Client: The target is the exodeoxyribonuclease 7 small subunit from Gammaproteobacteria: MAKKTLHFEDSLHELEQLVERMEQGQLSLEESLKLFERGVQLSRFCQKALKEAEQKVQVLLEDRGEITLQPFTNDES

The starting antibody Fv is: VH: QVQLVQSGAEVKKPGSSVKVSCKASGYFTHLGTIHWVRQAPGQGLEWMGEIKLSKGATDYNQRFKGRVTITADESTSTAYMELSSLRSEDTAVYYCARLVPGEGGNTEIWGQGTLVTVSS VL: DIVMTQTPLSLSVTPGQPASISCRSSQSLVDSDGDNDLHWYLQKPGQSPQLLIYEASNRASGVPDRFSGSGSGTDFTLKISRVEAEDVGVYYCMQDLDDPDTFGQGTKLEIK

In silico complex, binder last:
């Protein structure tokens, strides 16, 4: 129920639906601001989750001595 | 900002079925992953199963396998739990729940509960 | 099934005093990411359960900082630094490492 891994897929799905709702253009200013605020929160959560996943992949590749052939993502921090 | 509203209390006879609904409401009606948990009177909590809307996948507690069916309708933002072949020991409050992830901490939204009474 | 065992099952506390609840699992709750898949819930009288602590030590949004969780592996503790009247209810630990999700039997907290 509360596990982080489930949160990423659900958060990405929520963000997708939120974007669709905002693109329909039938929202009041107040509704639009609240959905935008939630969208920012979800985007930041998803970015953090992806960053953590990238770091785990980089550590695994370093353990196997394969880091020289992978895309660099180290400047994202 | 999301609320889960469940269907009303039901009185059922042994051997029948019940279908409890769980509707997301508010500014944004996202279901995500919906869990079902029950609580017999004066007893603890028992996880029944889940449905992941992003993947259309279900998972059930084996104690209920063959008796529980969890479904959802994204167009109405409503999840359903159906329990068949009801017994007196199925008398309980049935809850739906969804985790709401957040940068400042997670929250979990629970429905208000639905009392199902199974009696002859 | 992973069995969750709570102690004590009932606790009576004078307002302003600390409280401590223990939860033990029949097997380690450390997942492949190194996180403890152990969570704490409060069910206040007449209400639905609410998440207090997730992954052993993280407070859920809106949960007061007088609530804290600790422990790892098979032994976990929920602490309330100063009990208030609004803290009355039944506390459950729960694991979601392995299916099915399972709850402890509950600890009833009362005001003395």
């Amino acid at each position: 129920m509360a596990k982080k891994t489930l949160h990423f897929e659900d958060s990405l799905h929520e963000l997708e639906q939120l974007v669709e709702r905002m693109e329909q253009g039938q929202l009041s200013l107040e509704e639009s601001l609240k959905l935008f605020e939630r969208g920012v929160q979800l985007s930041r959560f998803c970015q953090k989750a992806l960053k953590e996943a990238e770091q785990k992949v980089q550590v695994l590749l370093e353990d196997r001595g394969e880091i020289t052939l992978q895309p660099f993502t180290n400047d994202e921090s | 900002q999301v609320q889960l509203v469940q269907s009303g209390a039901e009185v059922k006879k042994p051997g029948s079925s019940v279908k409890v609904s769980c509707k997301a409401s508010g500014y944004f009606t996202h279901l995500g992953t919906i869990h079902w948990v029950r609580q017999a009177p004066g007893q603890g909590l028992e996880w029944m199963g889940e449905i992941k809307l992003s993947k259309g996948a279900t998972d059930y507690n084996q104690r209920f396998k063959g008796r529980v069916t969890i479904t959802a309708d994204e167009s109405t933002s409503t999840a359903y739990m159906e329990l068949s072949s009801l017994r007196s020991e199925d008398t309980a409050v049935y809850y739906c729940a969804r985790l709401v992830p957040g940068e400042g901490g997670n929250t979990e939204i629970w429905g208000q509960g639905t009392l199902v009474t199974v009696s002859s | 099934d992973i069995v969750m065992t709570q102690t004590p099952l009932s606790l009576s506390v004078t307002p302003g005093q600390p409280a401590s609840i223990s939860c033990r699992s029949s097997q380690s709750l450390v997942d492949s990411d190194g996180d403890n898949d152990l969570h704490w819930y409060l069910q206040k009288p007449g209400q639905s359960p609410q998440l207090l602590i997730y992954e052993a030590s993280n407070r859920a949004s809106g949960v007061p900082d007088r609530f804290s969780g600790s422990g790892s592996g098979t032994d976990f503790t929920l602490k309330i630094s100063r009990v208030e009247a609004e803290d009355v209810g039944v506390y459950y630990c729960m694991q979601d490492l392995d299916d099915p999700d399972t709850f402890g039997q509950g600890t009833k907290l009362e005001i003395k």

What is the site like?

Consultant: It spans helical stretches, Glu9 to Arg21 and Glu31 to Phe45, that mix charged and nonpolar side chains, plus loop residues including the N-terminal tail. Numbering is sequential along each chain, not an antibody scheme. All structures and binding effects here are computed, not measured.

Client: What does heavy-chain p.His30Tyr + p.Leu53Thr do?

Consultant: It is predicted to improve binding and becomes the template, the design we build on. The starting Fv has no reliable placement, whereas this mutant docks. In CDR-H1, Tyr30 lies against target His13, Glu14 and Gln17, hydrogen bonding to His13 and the Asp10 backbone. Thr53 in CDR-H2 makes no lasting contact. Tyrosine's ring and hydroxyl plausibly suit this polar helix, though neither change is isolated.

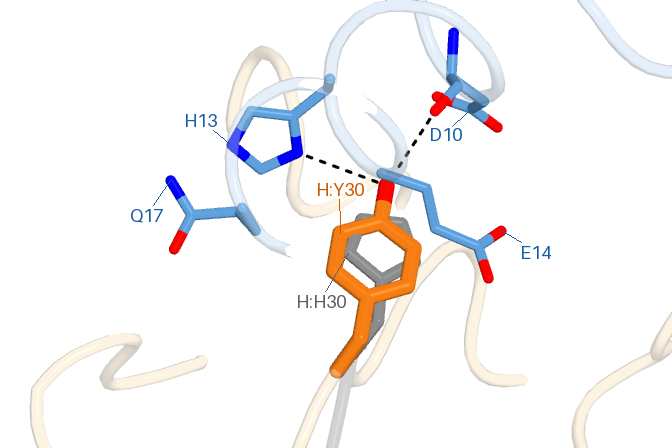
Heavy-chain p.His30Tyr, with the old side chain gray, the new one orange, and target Asp10, His13, Glu14 and Gln17 blue. Throughout, dashed lines are the polar contacts of just the one model drawn; the text counts only contacts that most of the models share.

Client: And heavy-chain p.Tyr30Ser + p.Gly102Phe?

Consultant: That is predicted to impair binding, so the template stays. Ser30 reaches only target Glu14, and heavy-chain Phe28 loses target Gln17 and Arg21. Phe102 in CDR-H3 meets target Gln41, apparently too little compensation.

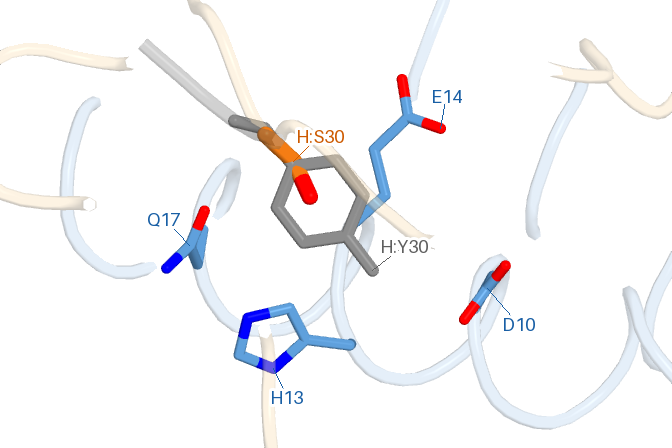
Heavy-chain p.Tyr30Ser beside target Asp10, His13, Glu14 and Gln17.

Client: What about heavy-chain p.Tyr30His + light-chain p.Asp37Leu?

Consultant: The pair is predicted to be deleterious and is dropped. No dependable docking remains. It removes both the tyrosine and the salt bridge from Asp37 in CDR-L1 to target Lys3, and either loss could be responsible.

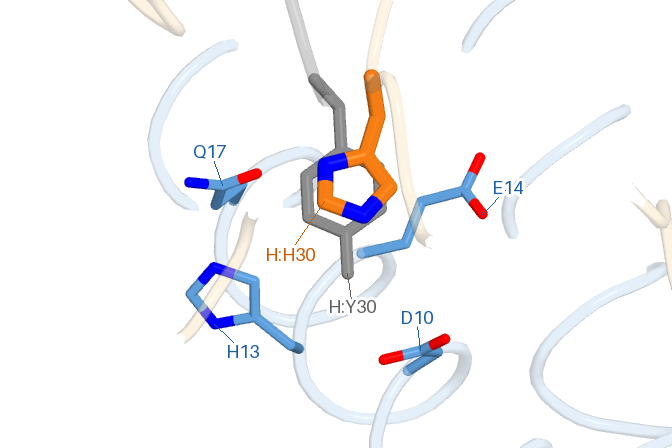
Heavy-chain p.Tyr30His beside target Asp10, His13, Glu14 and Gln17.

Client: How does heavy-chain p.Lys55Phe + p.Arg98Ile fare?

Consultant: It is predicted to impair binding and is set aside. This mutant cannot be placed reliably. In the template, Lys55 in CDR-H2 touches target Glu9, and Arg98 in CDR-H3 forms a salt bridge with target Glu14. Losing positive charges beside these acids may outweigh relieving the repulsion between Arg98 and target Arg38.

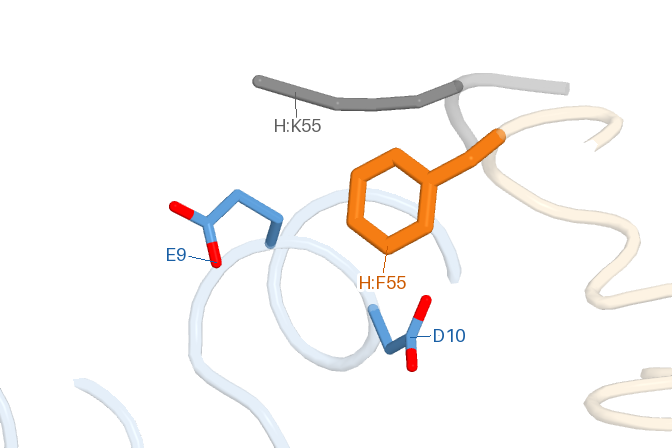
Heavy-chain p.Lys55Phe near target Glu9 and Asp10.

Client: And heavy-chain p.Lys55Arg?

Consultant: This change is predicted to be beneficial and enters the template. Arg55 keeps the charge but has no stable contact, so the benefit may be indirect. Heavy-chain Ser54 now packs against target Asp10, heavy-chain Pro101 meets target Lys4, and heavy-chain Glu74 hydrogen bonds to target Gln17, although some hydrogen bonds to Asp10 disappear.

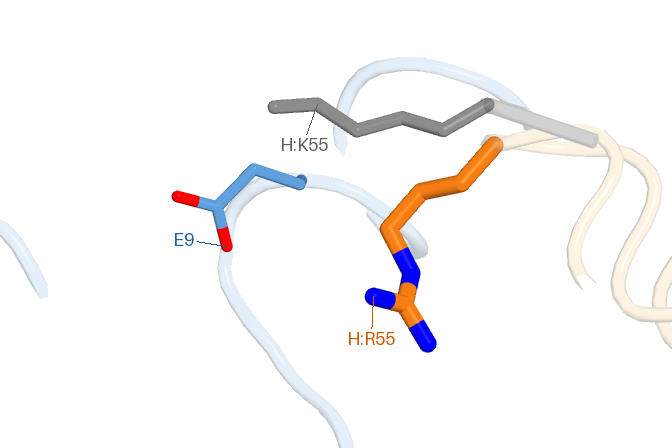
Heavy-chain p.Lys55Arg near target Glu9.

Client: What comes of heavy-chain p.Thr33Ile?

Consultant: It is predicted to be neutral, so Thr33 stays in CDR-H1. Threonine grazes target Lys4, whereas isoleucine rests on target Asp10. Hydrogen bonds lost elsewhere, to target His13 and Gln17, may cancel that gain.

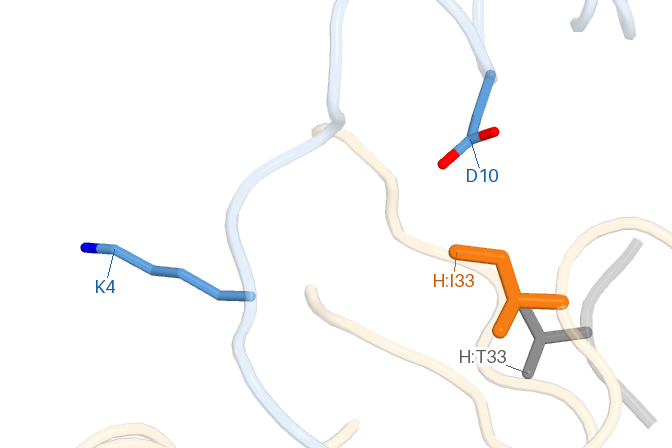
Heavy-chain p.Thr33Ile with target Lys4 and Asp10.

Client: And heavy-chain p.Thr53Lys + light-chain p.Asp37Gln?

Consultant: Together they are predicted to impair binding, and neither is kept. Uncharged Gln37 loses the salt bridge to target Lys3, and Lys53 finds no steady partner. The Fv shifts, and heavy-chain His35 and Val37 leave target Met1, suggesting a looser hold on the tail.

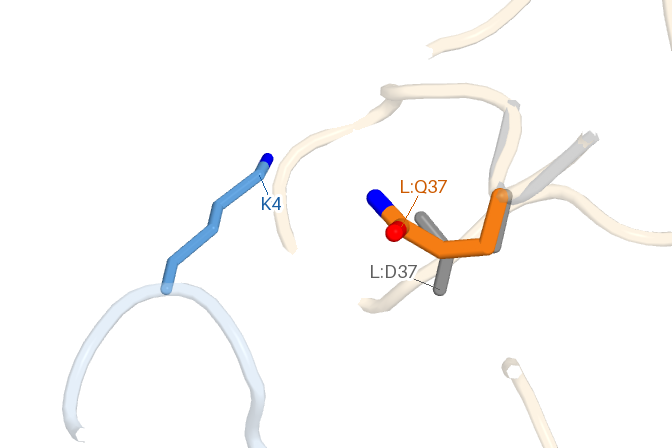
Light-chain p.Asp37Gln near target Lys4, with the old binder overlaid on the new pose.

Client: What about heavy-chain p.Phe28Leu + p.Glu103Tyr?

Consultant: This mutant is predicted to be strongly deleterious and is discarded. Phe28 in CDR-H1 spans target Glu14, Gln17, Leu18, Arg21 and Leu35, while leucine retains only Glu14. Tyr103 in CDR-H3 touches target Gln41, as glutamate does. Losing the ring that bridges both helices is the likelier cause, though the lost charge could contribute.

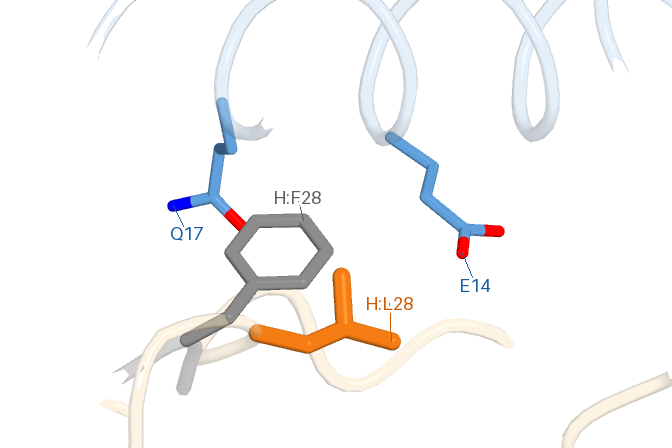
Heavy-chain p.Phe28Leu near target Glu14 and Gln17, with the old binder overlaid on the new pose.

Client: And heavy-chain p.Tyr30Asn + light-chain p.Glu55Trp?

Consultant: They are predicted to impair binding severely, so the template stands. Asn30 touches target Glu14 and hydrogen bonds to Gln17, but loses His13. In CDR-L2, Trp55 meets target Lys4 and His7 in place of Lys3, and the Fv moves. Both the missing tyrosine and trading an acid for bulk beside the basic tail may matter.

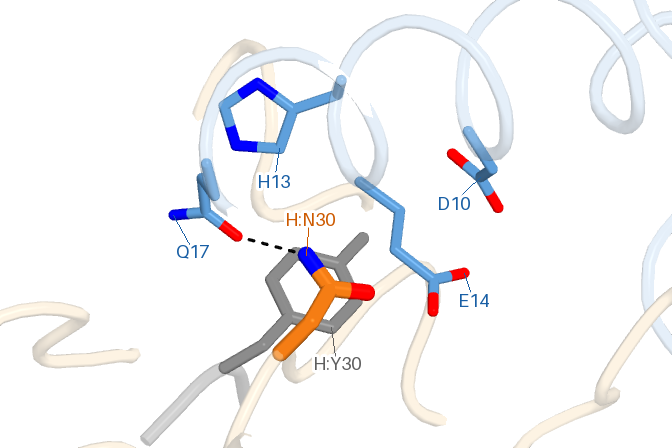
Heavy-chain p.Tyr30Asn beside target Asp10, His13, Glu14 and Gln17.

Client: How about heavy-chain p.Tyr27Phe + p.Ser54Arg?

Consultant: The combination is predicted to be deleterious and is left out. Phe27 in CDR-H1 preserves tyrosine's contacts with target Arg21, Glu31 and Leu35 and adds Lys34. Arg54 in CDR-H2 loses serine's hydrogen bond to target Asp10, while CDR-H3 loses packing against target Lys4. Arginine may be too bulky here, but its effect is not isolated.

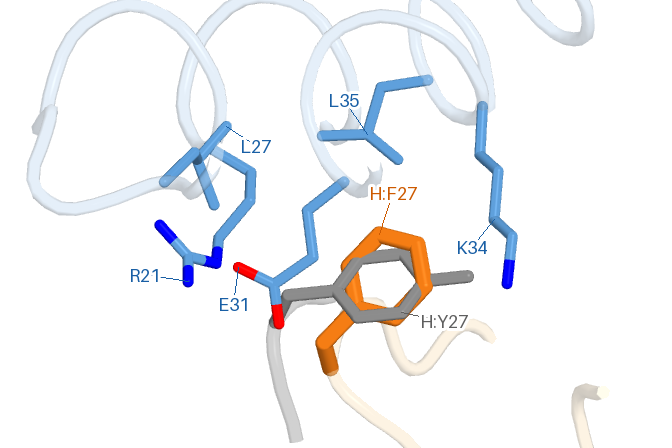
Heavy-chain p.Tyr27Phe among target Arg21, Leu27, Glu31, Lys34 and Leu35.

Client: What does light-chain p.Asp31Thr + p.Asp35Gly do?

Consultant: It is predicted to be neutral, leaving the template unchanged. Both CDR-L1 positions give up salt bridges to target Lys3. These seem dispensable, perhaps because light-chain Asp37 remains to pair with that lysine.

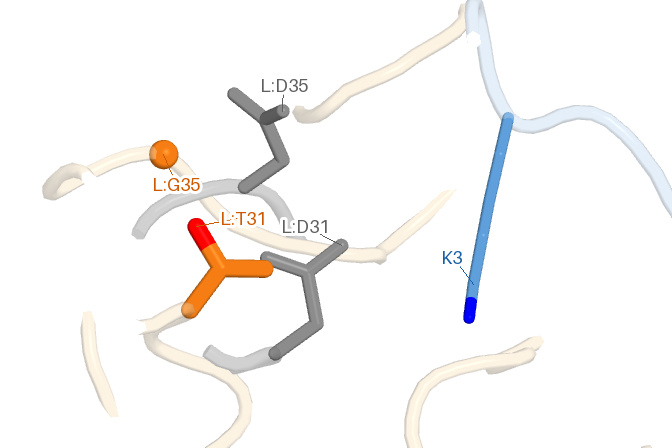
Light-chain p.Asp31Thr + p.Asp35Gly near target Lys3.

Client: And heavy-chain p.Ser54Ala + p.Val100Ile?

Consultant: This pair is predicted to improve binding and is carried forward. Ala54 keeps target His13 but gives up Asp10, and Ile100 in CDR-H3, like valine, only brushes target Arg38. Heavy-chain Tyr27 gains target Lys34 and heavy-chain Pro101 gains target Phe45, while other hydrogen bonds vanish. The contacts do not clearly explain the benefit.

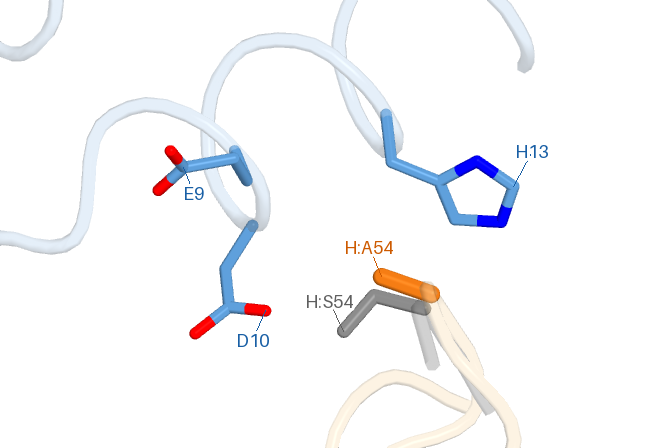
Heavy-chain p.Ser54Ala with target Glu9, Asp10 and His13.

Client: What about heavy-chain p.Thr29Gln + p.Pro101Leu?

Consultant: The mutant is predicted to be beneficial and becomes the template. Leu101 in CDR-H3 keeps proline's backbone hydrogen bond to target Arg38 and its contact with Phe45, and also reaches Lys4 and Leu6. Position 29 in CDR-H1 has no persistent contact either way. Fuller nonpolar packing by leucine is a plausible, unproven explanation.

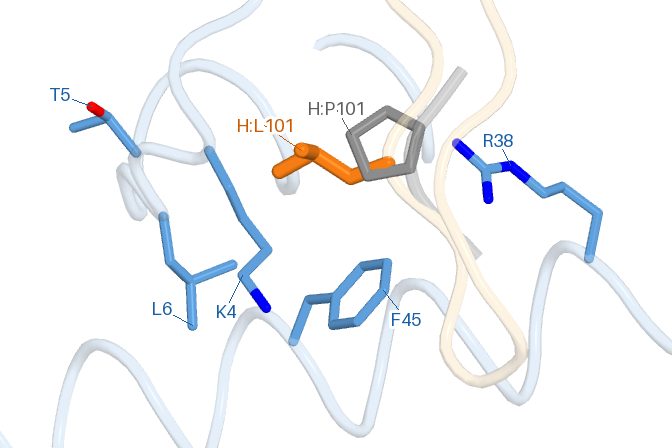
Heavy-chain p.Pro101Leu among target Lys4, Thr5, Leu6, Arg38 and Phe45.

Client: And heavy-chain p.Asn106Arg?

Consultant: It is predicted to impair binding, so Asn106 remains in CDR-H3. Either residue only skims target Lys4, but the Fv shifts and loses heavy-chain packing against target Met1 and Ala2. The added positive charge may repel the lysine-rich tail.

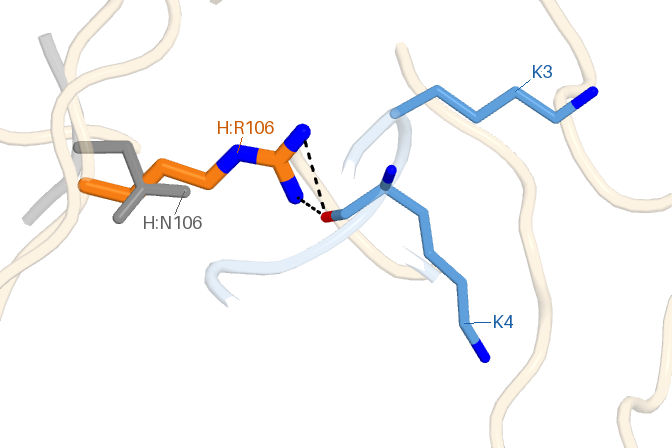
Heavy-chain p.Asn106Arg near target Lys3 and Lys4.

Client: What does heavy-chain p.Thr33Ile do on this template?

Consultant: Again it is predicted to be neutral and is not adopted. Ile33 adds packing against target Asp10, while heavy-chain Tyr30 trades its hydrogen bond to target His13 for bonds to Asp10, apparently an even exchange.

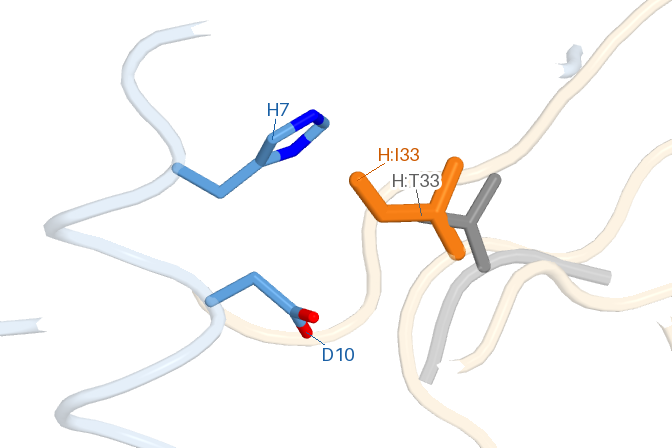
Heavy-chain p.Thr33Ile with target His7 and Asp10.

Client: Which design is best overall?

Consultant: The one carrying heavy-chain p.Thr29Gln + p.His30Tyr + p.Leu53Thr + p.Ser54Ala + p.Lys55Arg + p.Val100Ile + p.Pro101Leu. It is predicted to bind far better than the start, with moderate confidence in the modelled interface. Its sequence is: VH: QVQLVQSGAEVKKPGSSVKVSCKASGYFQYLGTIHWVRQAPGQGLEWMGEIKTARGATDYNQRFKGRVTITADESTSTAYMELSSLRSEDTAVYYCARLILGEGGNTEIWGQGTLVTVSS VL: DIVMTQTPLSLSVTPGQPASISCRSSQSLVDSDGDNDLHWYLQKPGQSPQLLIYEASNRASGVPDRFSGSGSGTDFTLKISRVEAEDVGVYYCMQDLDDPDTFGQGTKLEIK

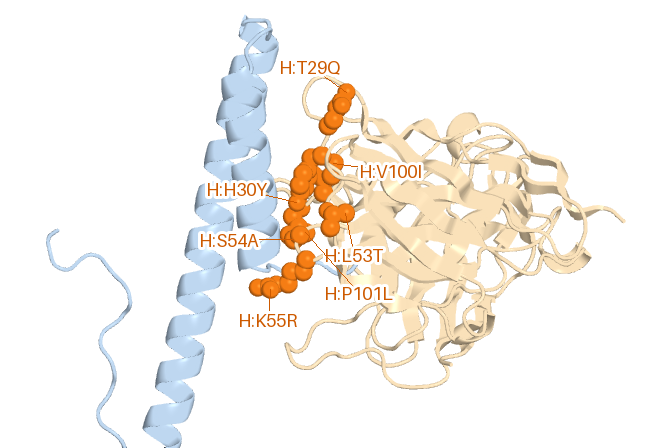
The whole final complex, with the target pale blue, the binder pale orange and side chains differing from the start as orange spheres.

Client: So what does this target want from a binder?

Consultant: Along the helices, the predictions favor heavy-chain aromatics: Phe28 reaching target Leu18 and Leu35, and Tyr30 packing and hydrogen bonding at target His13. The favored heavy chain also has a small residue at 54, arginine at 55, Arg98 opposite target Glu14, Glu103 opposite target Arg44, and nonpolar Leu101 against target Leu6 and Phe45. Around the tail, the predictions favor an acidic light-chain surface, including Asp37 at target Lys3, though light-chain Asp31 and Asp35 appear expendable.

They disfavor shrinking those aromatics, arginine at heavy-chain 54 or 106, and removing the charge at heavy-chain 98 or light-chain 37 or 55. Most of these preferences come from paired changes, so they remain tentative for any single position.